# Fitting a nanobody to a helix and sheet of acylphosphatase

Burying a charged group costs it its water, and a binder has to repay that loss with a suitable partner. This site on an acylphosphatase from Saccharospirillaceae posed that problem in a small space: a helix carrying acidic side chains lay beside strands rich in leucine, valine and methionine. A nanobody had to accommodate both kinds of chemistry at once.

All structures and outcomes described here were computed, and none was measured in a laboratory.

Target sequence: MLCMKAWVYGKVQGVGYRMYCRKRARELGVAGYAQNLPDGRVEVLMYGEEDALSAMIDSLHEGPRFSQVLGVDVERVSTGETPPQGFMTG

Starting nanobody: EVQLQESGGGLVQAGGSLRLSCAASGSIANAWAMGWYRQAPGKQREVVAVIKSSGSTNYVDSVKGRFTISRDNAKNTVYLQMNSLKPEDTAVYYCNVKPRSSLFDSEWGKGTLVTVSS

Modelled complex:
């Protein structure tokens, strides 16, 4: 299991991006969250198996139909003591 | 490790065209994304165009309709066709590749200067 954080930029707020992330994460068995940031980016926390996270990153780059993803920056992060248990939107 | 070398920059008058090339030392066929970025003096590096593994493209609004990103996987090369150039397009242009072989790494070229005179 790996924990990763991604920052997605482009036209990614107000286009169903966070709900798209939740749907894909649930299909892939990825826990975490997708959250709009004040600067227009979407922050995505992802916890799961490496193959599932690789597939999730593919999905982050594509985005839903009305989005325009210009980039995804990814970092490895610590889960802390309590790993996430589902996928939330905020 | 993939090494990237940009070329095709130069001095051009406004309204002119340039084609940038980014030669990769290894296969680019299996990348999440590839893109062109630019950095004008005193500004942060900004994304210009991206081409995804699916072949889909996205552009920053200021270049839509003028710039076209493409790739040739057989030649391991990414291109940026720049038409209708404006003085505000003046910048060092960088190629970036996000290889699937690493979840965290991306590779950058050293840049090629584009100067657009009025």
């Amino acid at each position: 299991m790996l924990c990763m954080k991604a920052w997605v930029y482009g036209k990614v707020q107000g286009v169903g991006y966070r709900m798209y992330c939740r749907k894909r994460a649930r299909e892939l068995g990825v826990a975490g969250y997708a959250q709009n940031l004040p600067d227009g980016r979407v922050e995505v926390l992802m916890y799961g198996e490496e193959d599932a996270l690789s597939a999730m990153i593919d999905s982050l780059h594509e985005g839903p139909r009305f989005s325009q993803v210009l980039g995804v920056d990814v970092e490895r992060v610590s889960t802390g003591e309590t790993p996430p248990q589902g996928f939330m939107t905020g | 490790e993939v090494q990237l070398q940009e070329s095709g920059g130069g001095l051009v008058q406004a309204g002119g065209s340039l084609r940038l090339s980014c030669a990769a030392s290894g296969s680019i066929a299996n990348a999440w994304a590839m893109g062109w970025y630019r950095q004008a003096p005193g500004k942060q590096r900004e994304v210009v165009a991206v081409i995804k593994s699916s072949g889909s493209t996205n552009y920053v609004d200021s270049v839509k309709g003028r710039f076209t990103i493409s790739r040739d996987n057989a030649k391991n090369t990414v291109y940026l066709q720049m038409n209708s150039l404006k003085p505000e397009d003046t910048a060092v242009y960088y190629c970036n590749v996000k290889p699937r072989s690493s979840l965290f790494d991306s590779e950058w070229g050293k840049g090629t200067l584009v100067t657009v005179s009025s």

Residues are numbered sequentially along each chain, without an antibody numbering scheme. Target residues are marked as such, and all others belong to the nanobody. Each mutant was compared with the parent sequence, meaning the best design up to that point.

## CDR3 on the sheet and CDR2 on the helix

The first mutant changed phenylalanine 104 to leucine in CDR3, where the ring lay against the target's Met4, Val74, Glu75 and Arg76. Predicted binding was essentially unchanged, and the parent stayed. Leucine reached the same residues, which suggested that an aromatic ring was unnecessary here.

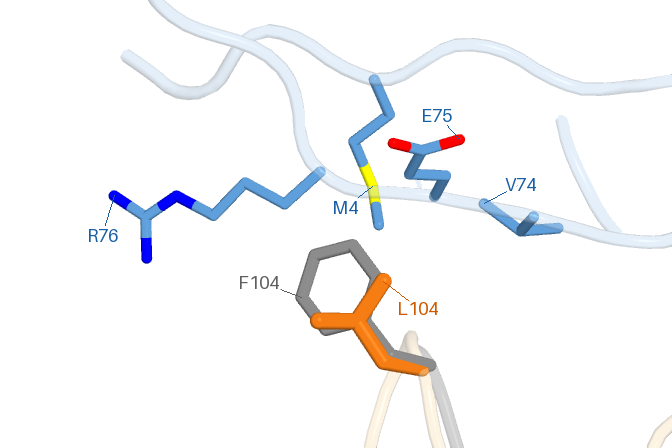
Phenylalanine 104 to leucine beside the target's Met4, Val74, Glu75 and Arg76, with the old side chain gray, the new one orange and target residues blue. Throughout, dashed lines are the polar contacts of just the one model drawn; the text goes by what most predictions agree on, which may be fewer bonds.

Next came lysine 52 to tyrosine, serine 54 to lysine and arginine 100 to lysine. Lys52 had rested on the target's His61 and Glu62, hydrogen bonding to the histidine's backbone. Ser54 had hydrogen bonded to target Glu62, and Arg100 had formed a salt bridge with target Asp58. The result was a far poorer predicted binder with no reliable placement. Disturbing these polar contacts together may have loosened the hold on the helix.

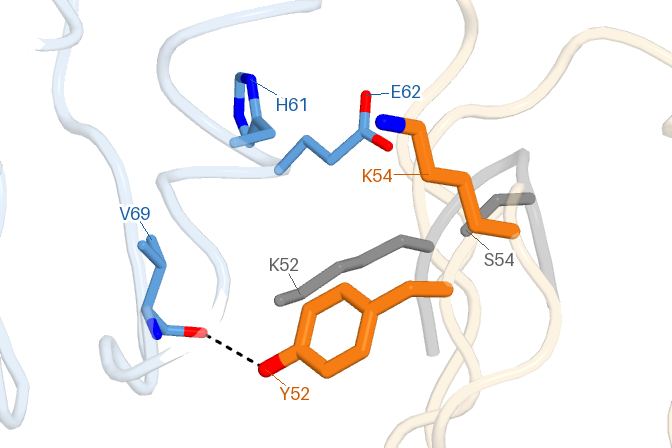
Lysine 52 to tyrosine and serine 54 to lysine, with the target's His61, Glu62 and Val69.

Serine 53 to alanine altered a CDR2 residue that only grazed the target's Asp58 and Glu62. It was expected neither to help nor to hurt, and was not kept. Alanine still brushed target Asp58, so the hydroxyl apparently contributed little.

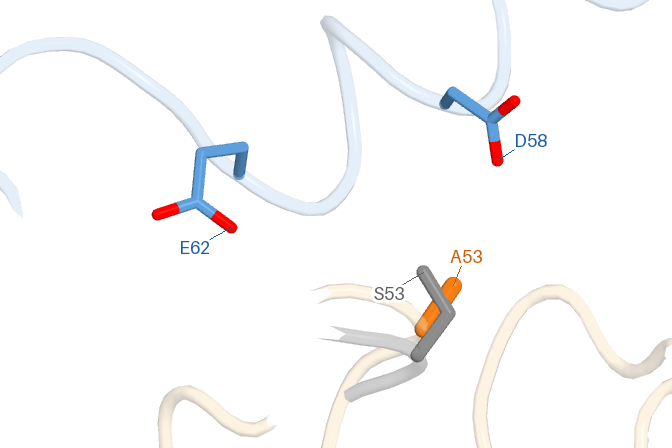
Serine 53 to alanine near the target's Asp58 and Glu62.

Tyrosine 59 to glutamate was paired with phenylalanine 104 to serine. The tyrosine had skimmed the target's Gln68 and Leu70, while the phenylalanine covered the patch around target Val74. The pair was predicted to boost binding greatly and became the parent sequence. Glu59 remained peripheral, Ser104 touched only target Val74, and Leu103 gained contact with target Ile57. A smaller neighbor may have let the leucine settle in, but neither substitution was tested alone.

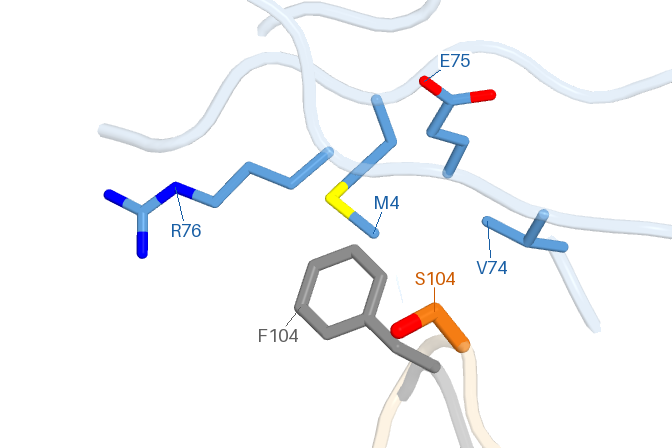
Phenylalanine 104 to serine, with the target's Met4, Val74, Glu75 and Arg76.

Serine 53 to glutamate and serine 104 to alanine followed, replacing a light touch on target Asp58 and the contact with target Val74. They were expected to hurt badly, and no trustworthy complex emerged. Repulsion between the new glutamate and the acidic helix was a plausible cause, although losing the hydroxyl at 104 could also have mattered.

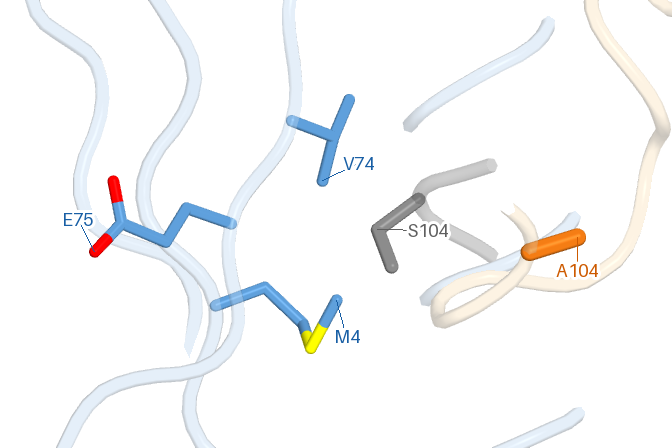
Serine 104 to alanine, with the mutant overlaid on the earlier design's pose near the target's Met4, Val74 and Glu75.

Another mutant combined lysine 52 to phenylalanine, serine 56 to glycine and glutamate 59 to asparagine. In this parent, Lys52 lay on target His61 and bonded to its backbone, Ser56 hydrogen bonded to target Glu62, and Glu59 skimmed the target's Gln68 and Leu70. Predicted binding was sharply diminished, and the pose was uncertain. Neither phenylalanine nor glycine has a side chain that can donate a hydrogen bond, a likely handicap here.

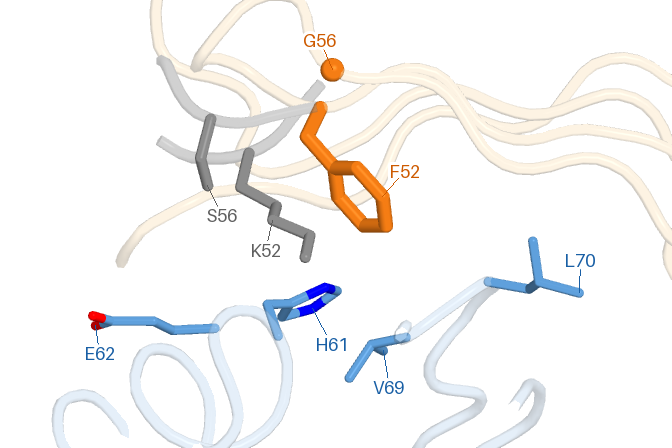
Lysine 52 to phenylalanine and serine 56 to glycine, with the target's His61, Glu62, Val69 and Leu70.

Asparagine 58 to lysine, arginine 100 to asparagine and leucine 103 to phenylalanine were then made together. The old residues had respectively touched target Gln68, paired with target Asp58, and nestled among the target's Met4, Ser54 and Ile57. This was a much poorer predicted binder, lacking a credible pose. The missing charge at 100 and the extra bulk at 103 were both reasonable suspects.

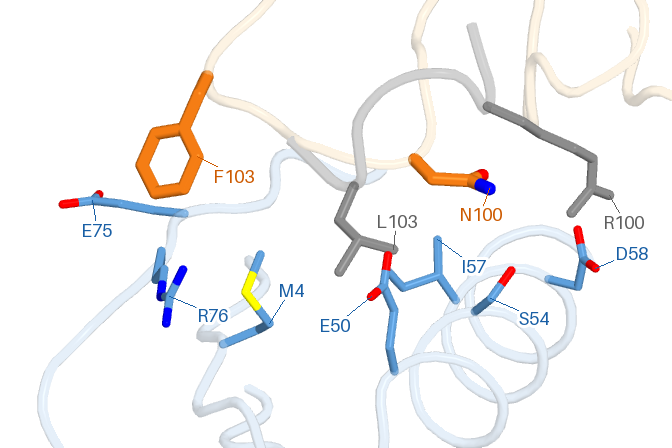
Leucine 103 to phenylalanine and arginine 100 to asparagine, overlaid on the earlier design's pose with the target's Met4, Ser54, Ile57 and Asp58.

## CDR1 and the groove between helix and sheet

Tryptophan 32 to arginine replaced a CDR1 ring that lay across the target's Ser54, Ile57, Asp58 and His61 and hydrogen bonded to the aspartate. The mutant was a better predicted binder and became the parent sequence. Arginine still packed along the helix, but it also formed a salt bridge with target Asp58 and hydrogen bonded to the side chain and backbone of target Ser54. Nearby, Leu103 picked up target Leu53. Arginine probably suited this spot because its hydrocarbon stem could cover the helix while its charged tip satisfied the polar groups.

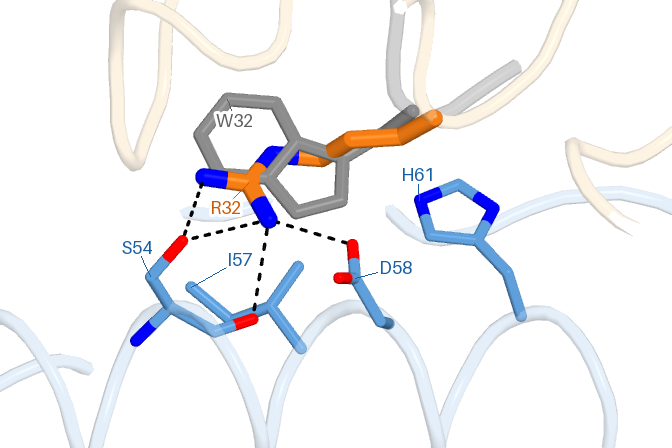
Tryptophan 32 to arginine against the target's Ser54, Ile57, Asp58 and His61.

Arginine 32 to tryptophan was then combined with asparagine 58 to aspartate and leucine 103 to threonine. Besides the arginine's contacts, these involved Asn58, which touched target Gln68 and bonded to the backbone of target Val69, and Leu103, seated among the target's Met4, Leu53, Ser54 and Ile57. The combination was expected to hurt severely. The salt bridge at 32 and the backbone bond at 58 disappeared, and threonine merely brushed target Arg76. The drop exceeded the earlier gain from arginine, suggesting that the other substitutions added to the cost.

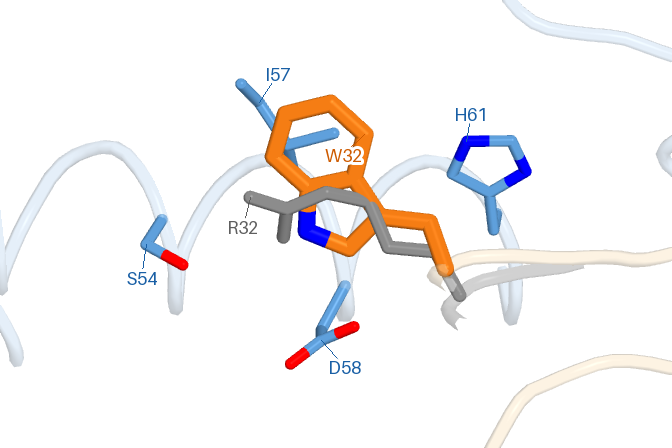
Arginine 32 to tryptophan, with the target's Ser54, Ile57, Asp58 and His61.

The following mutant carried lysine 52 to arginine, serine 54 to histidine and leucine 103 to tyrosine. Lys52 had lain on the target's His61 and Glu62, both it and Ser54 had hydrogen bonded to that glutamate, and Leu103 had filled the groove. Together these were predicted to diminish binding greatly. Arg52 gained a salt bridge with target Glu62, but His54 lost the backbone bond to it, and Tyr103 no longer reached the target's Leu53 and Ser54. The new charge pair apparently could not offset a poorer fit.

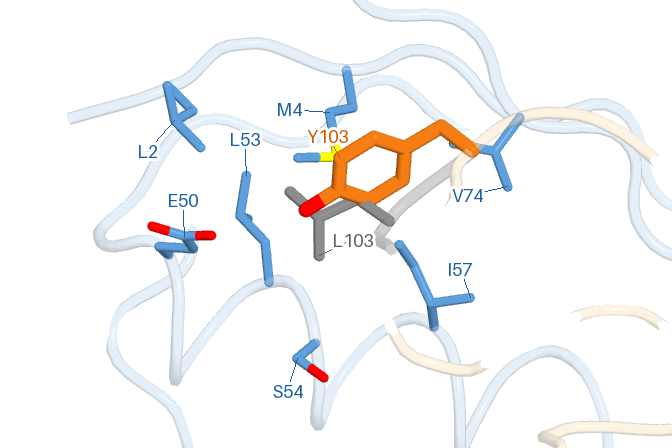
Leucine 103 to tyrosine among the target's Leu2, Met4, Leu53, Ser54, Ile57 and Val74.

Serine 54 to asparagine, arginine 100 to phenylalanine and leucine 103 to arginine altered the partners of target Glu62, target Asp58 and the groove, respectively. A far poorer predicted binder resulted, and it could not be placed with confidence. The chemistry looked inverted, with a nonpolar ring offered to an acid and a charge to a greasy surface.

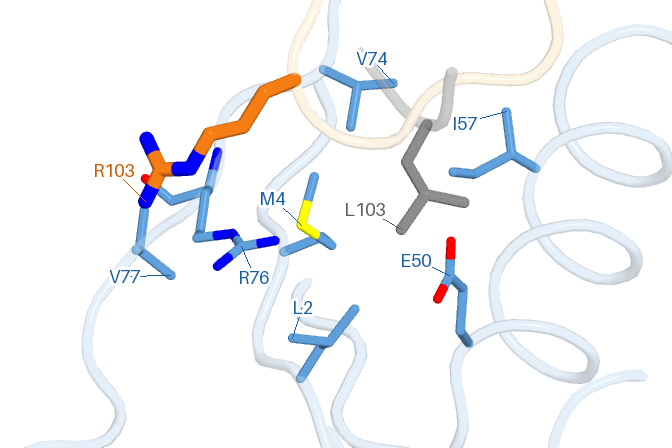
Leucine 103 to arginine, overlaid on the earlier design's pose near the target's Leu2, Met4, Glu50, Ile57 and Val74.

Arginine 32 to glutamine and serine 54 to tryptophan replaced the residues bonded to the target's Ser54 and Asp58 and to its Glu62. This pair was expected to hurt a great deal, and its pose was unresolved. Glutamine cannot form a salt bridge, and tryptophan may have been too large for the serine's place.

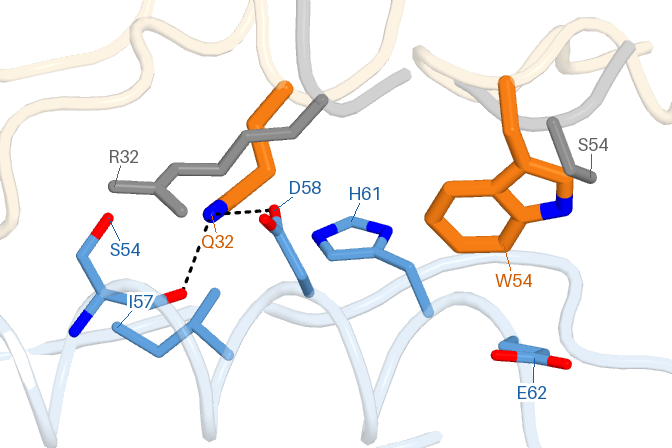
Arginine 32 to glutamine and serine 54 to tryptophan, with the target's Ser54, Ile57, Asp58, His61 and Glu62.

Arginine 32 to phenylalanine was tried with serine 101 to asparagine and serine 104 to valine. Arg32 had gripped the helix, Ser101 had no consistent partner, and Ser104 touched target Val74. Predicted binding fell steeply. Phe32 lay on the target's Asp58, His61 and Glu62 without polar bonds, and Val104 lost steady contact. Asn101 gained a backbone hydrogen bond to target Asp58, seemingly too little in exchange.

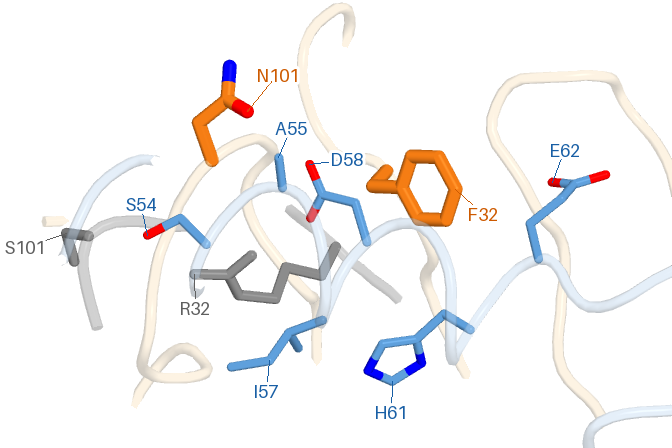
Arginine 32 to phenylalanine and serine 101 to asparagine, beside the target's Ser54, Ile57, Asp58, His61 and Glu62.

## Around the target's His61 and Asp58

Lysine 98 to histidine changed a CDR3 residue that leaned on target His61, bonded to the backbone of target Val72 and formed a salt bridge with target Asp73. Predicted binding held about level, so the parent was retained. Histidine kept only the packing on target His61. The lysine's polar bonds may have been worth little more than the water they displaced.

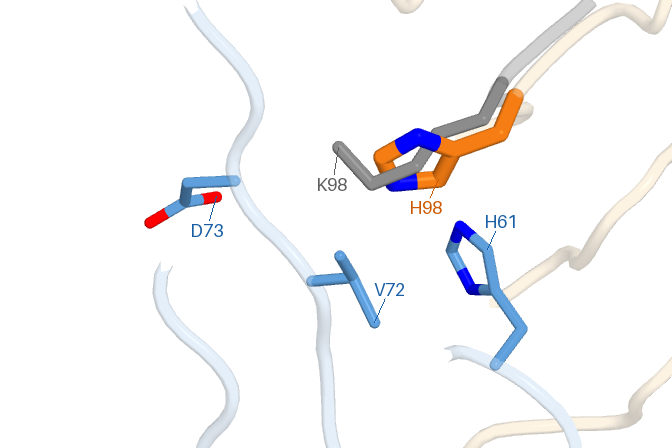
Lysine 98 to histidine, with the target's His61, Val72 and Asp73.

Arginine 32 to isoleucine and leucine 103 to glutamate replaced the residue paired with target Asp58 and the one in the groove. The mutant was a much poorer predicted binder. Isoleucine packed on the helix without polar bonds, while Glu103 gave up the groove for a salt bridge with target Arg76. That bridge was probably no substitute for the lost contacts.

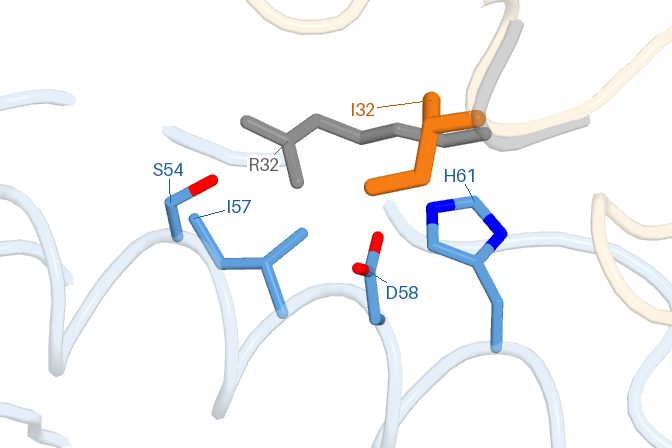
Arginine 32 to isoleucine against the target's Ser54, Ile57, Asp58 and His61.

Alanine 33 to isoleucine, serine 56 to tyrosine and leucine 103 to arginine came next. Ala33 had touched target His61, Ser56 had grazed target Glu62, and Leu103 had occupied the groove. Binding was predicted to diminish heavily. Ile33 still met target His61, but neither Tyr56 nor Arg103 found a lasting partner, so the vacated groove was a likely contributor.

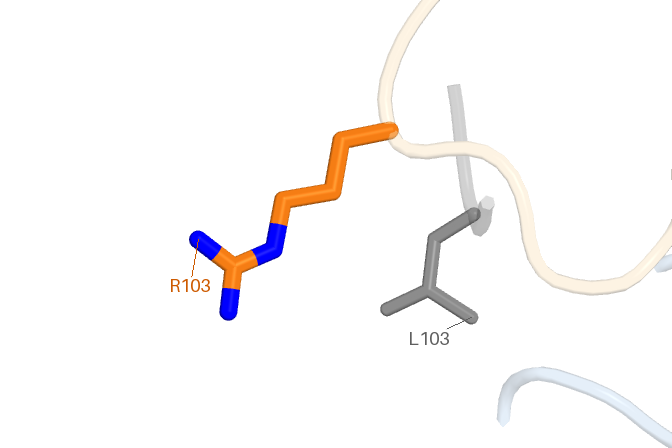
Leucine 103 to arginine, with the old binder overlaid on the new pose and no target residue close enough to draw.

Arginine 32 to alanine, glutamate 59 to arginine and arginine 100 to glycine changed the side chains paired with target Asp58 and one that skimmed target Leu70. These were expected to hurt greatly, and no dependable pose was found. Leaving the aspartate without its positive partners was the simplest explanation, though the charge reversal at 59 could have contributed.

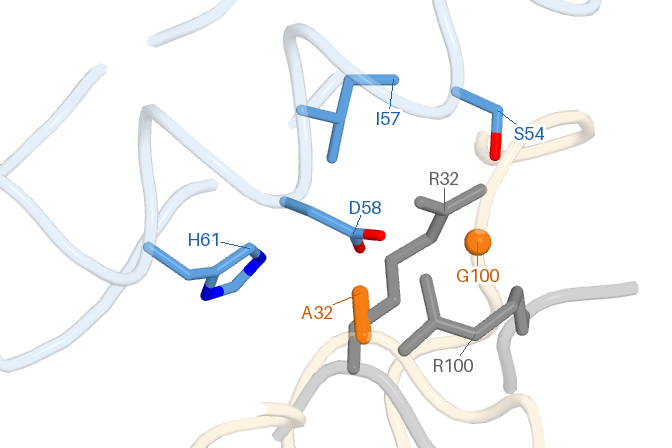
Arginine 32 to alanine and arginine 100 to glycine, with the target's Ser54, Ile57, Asp58 and His61.

Methionine 34 to alanine, serine 53 to arginine and lysine 98 to histidine were made together. Met34 had no steady target contact, Ser53 grazed target Glu62, and Lys98 reached the target's His61, Val72 and Asp73. The set was predicted to boost binding and became the parent sequence. Arg53 formed a salt bridge with target Asp58 and a backbone hydrogen bond to target Glu62, while His98 rested on target His61 and Ala34 stayed out of contact. Because the histidine had been neutral alone, Arg53 seemed the likeliest source of the gain, although an indirect effect of Ala34 could not be excluded.

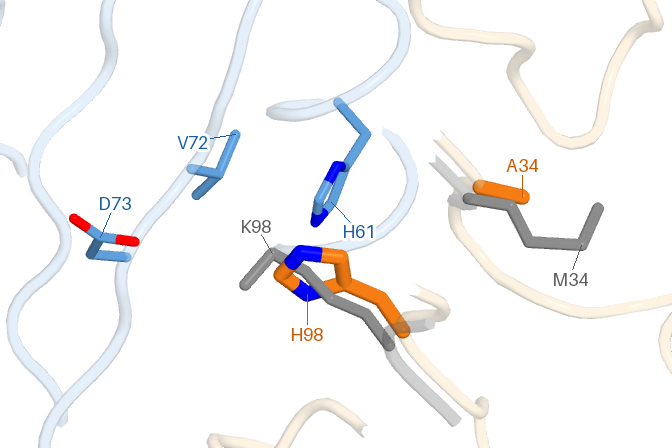
Lysine 98 to histidine and methionine 34 to alanine, with the target's His61, Val72 and Asp73.

Arginine 32 to histidine and histidine 98 to tyrosine altered the residue bonded to the target's Ser54 and Asp58 and another lying on its His61. This mutant was a far poorer predicted binder. Tyr98 kept its packing, but His32 made a hydrogen bond in place of the salt bridge, and Lys52 and Arg53 lost hydrogen bonds to target Glu62. The shorter, largely neutral histidine was probably a weak stand-in for arginine, though the tyrosine may have shared responsibility.

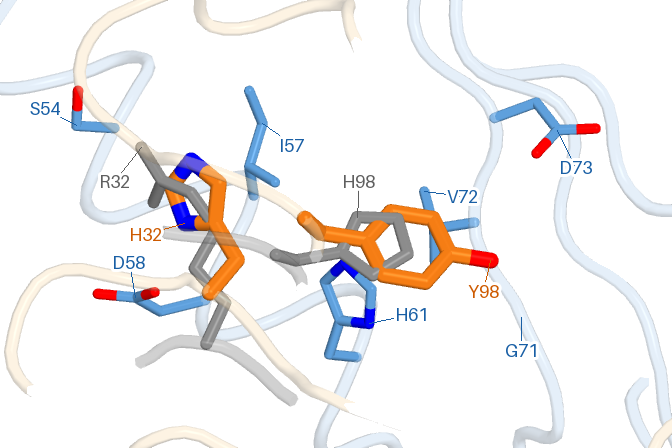
Arginine 32 to histidine and histidine 98 to tyrosine, with the target's Ser54, Ile57, Asp58, His61, Val72 and Asp73.

## The whole interface

The best design carried Arg32, Ala34, Arg53, Glu59, His98 and Ser104. It was a far better predicted binder than the starting nanobody, and its interface was modelled with confidence.

Final nanobody: EVQLQESGGGLVQAGGSLRLSCAASGSIANARAAGWYRQAPGKQREVVAVIKRSGSTNEVDSVKGRFTISRDNAKNTVYLQMNSLKPEDTAVYYCNVHPRSSLSDSEWGKGTLVTVSS

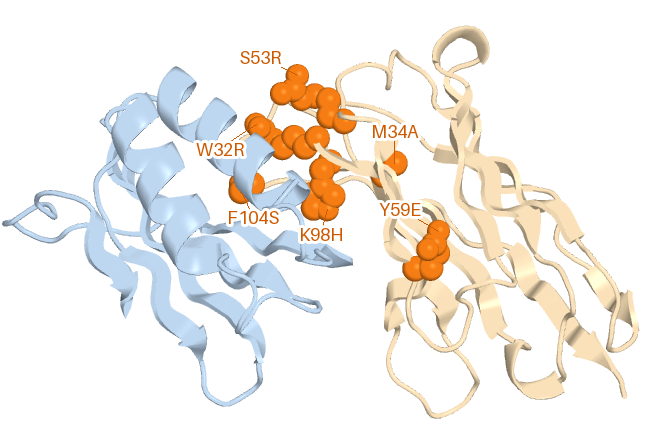
The final complex, with the target pale blue, the binder pale orange and the side chains that differ from the start shown as orange spheres.

The predictions favored positive charge around the target's Asp58, supplied by Arg32, Arg53 and Arg100. The evidence was cleanest for Arg32, which helped on its own and combined packing with polar bonds. Beside the target's Glu62, they favored keeping Lys52 and the small, hydrogen-bonding Ser54.

In the groove formed by the target's Met4, Leu53, Ser54 and Ile57, the predictions favored leucine at 103. Every mutant that replaced it fared far worse, although each carried other substitutions too. Next door, serine sufficed at 104, and position 98 accepted lysine or histidine against target His61. Val47 and Val50 covered target Leu70, and Asp61 paired with target Lys11, but these positions were never varied.

The predictions argued against removing the arginines at 32 and 100, putting an acid at 53 or rings at 52 and 54, and placing a charged, polar or aromatic side chain at 103. These warnings came from combined substitutions, so they applied more firmly to the pattern than to any single residue: the modelled target preferred cations and hydrogen bond donors on its acidic helix, with a snug aliphatic side chain in the groove alongside.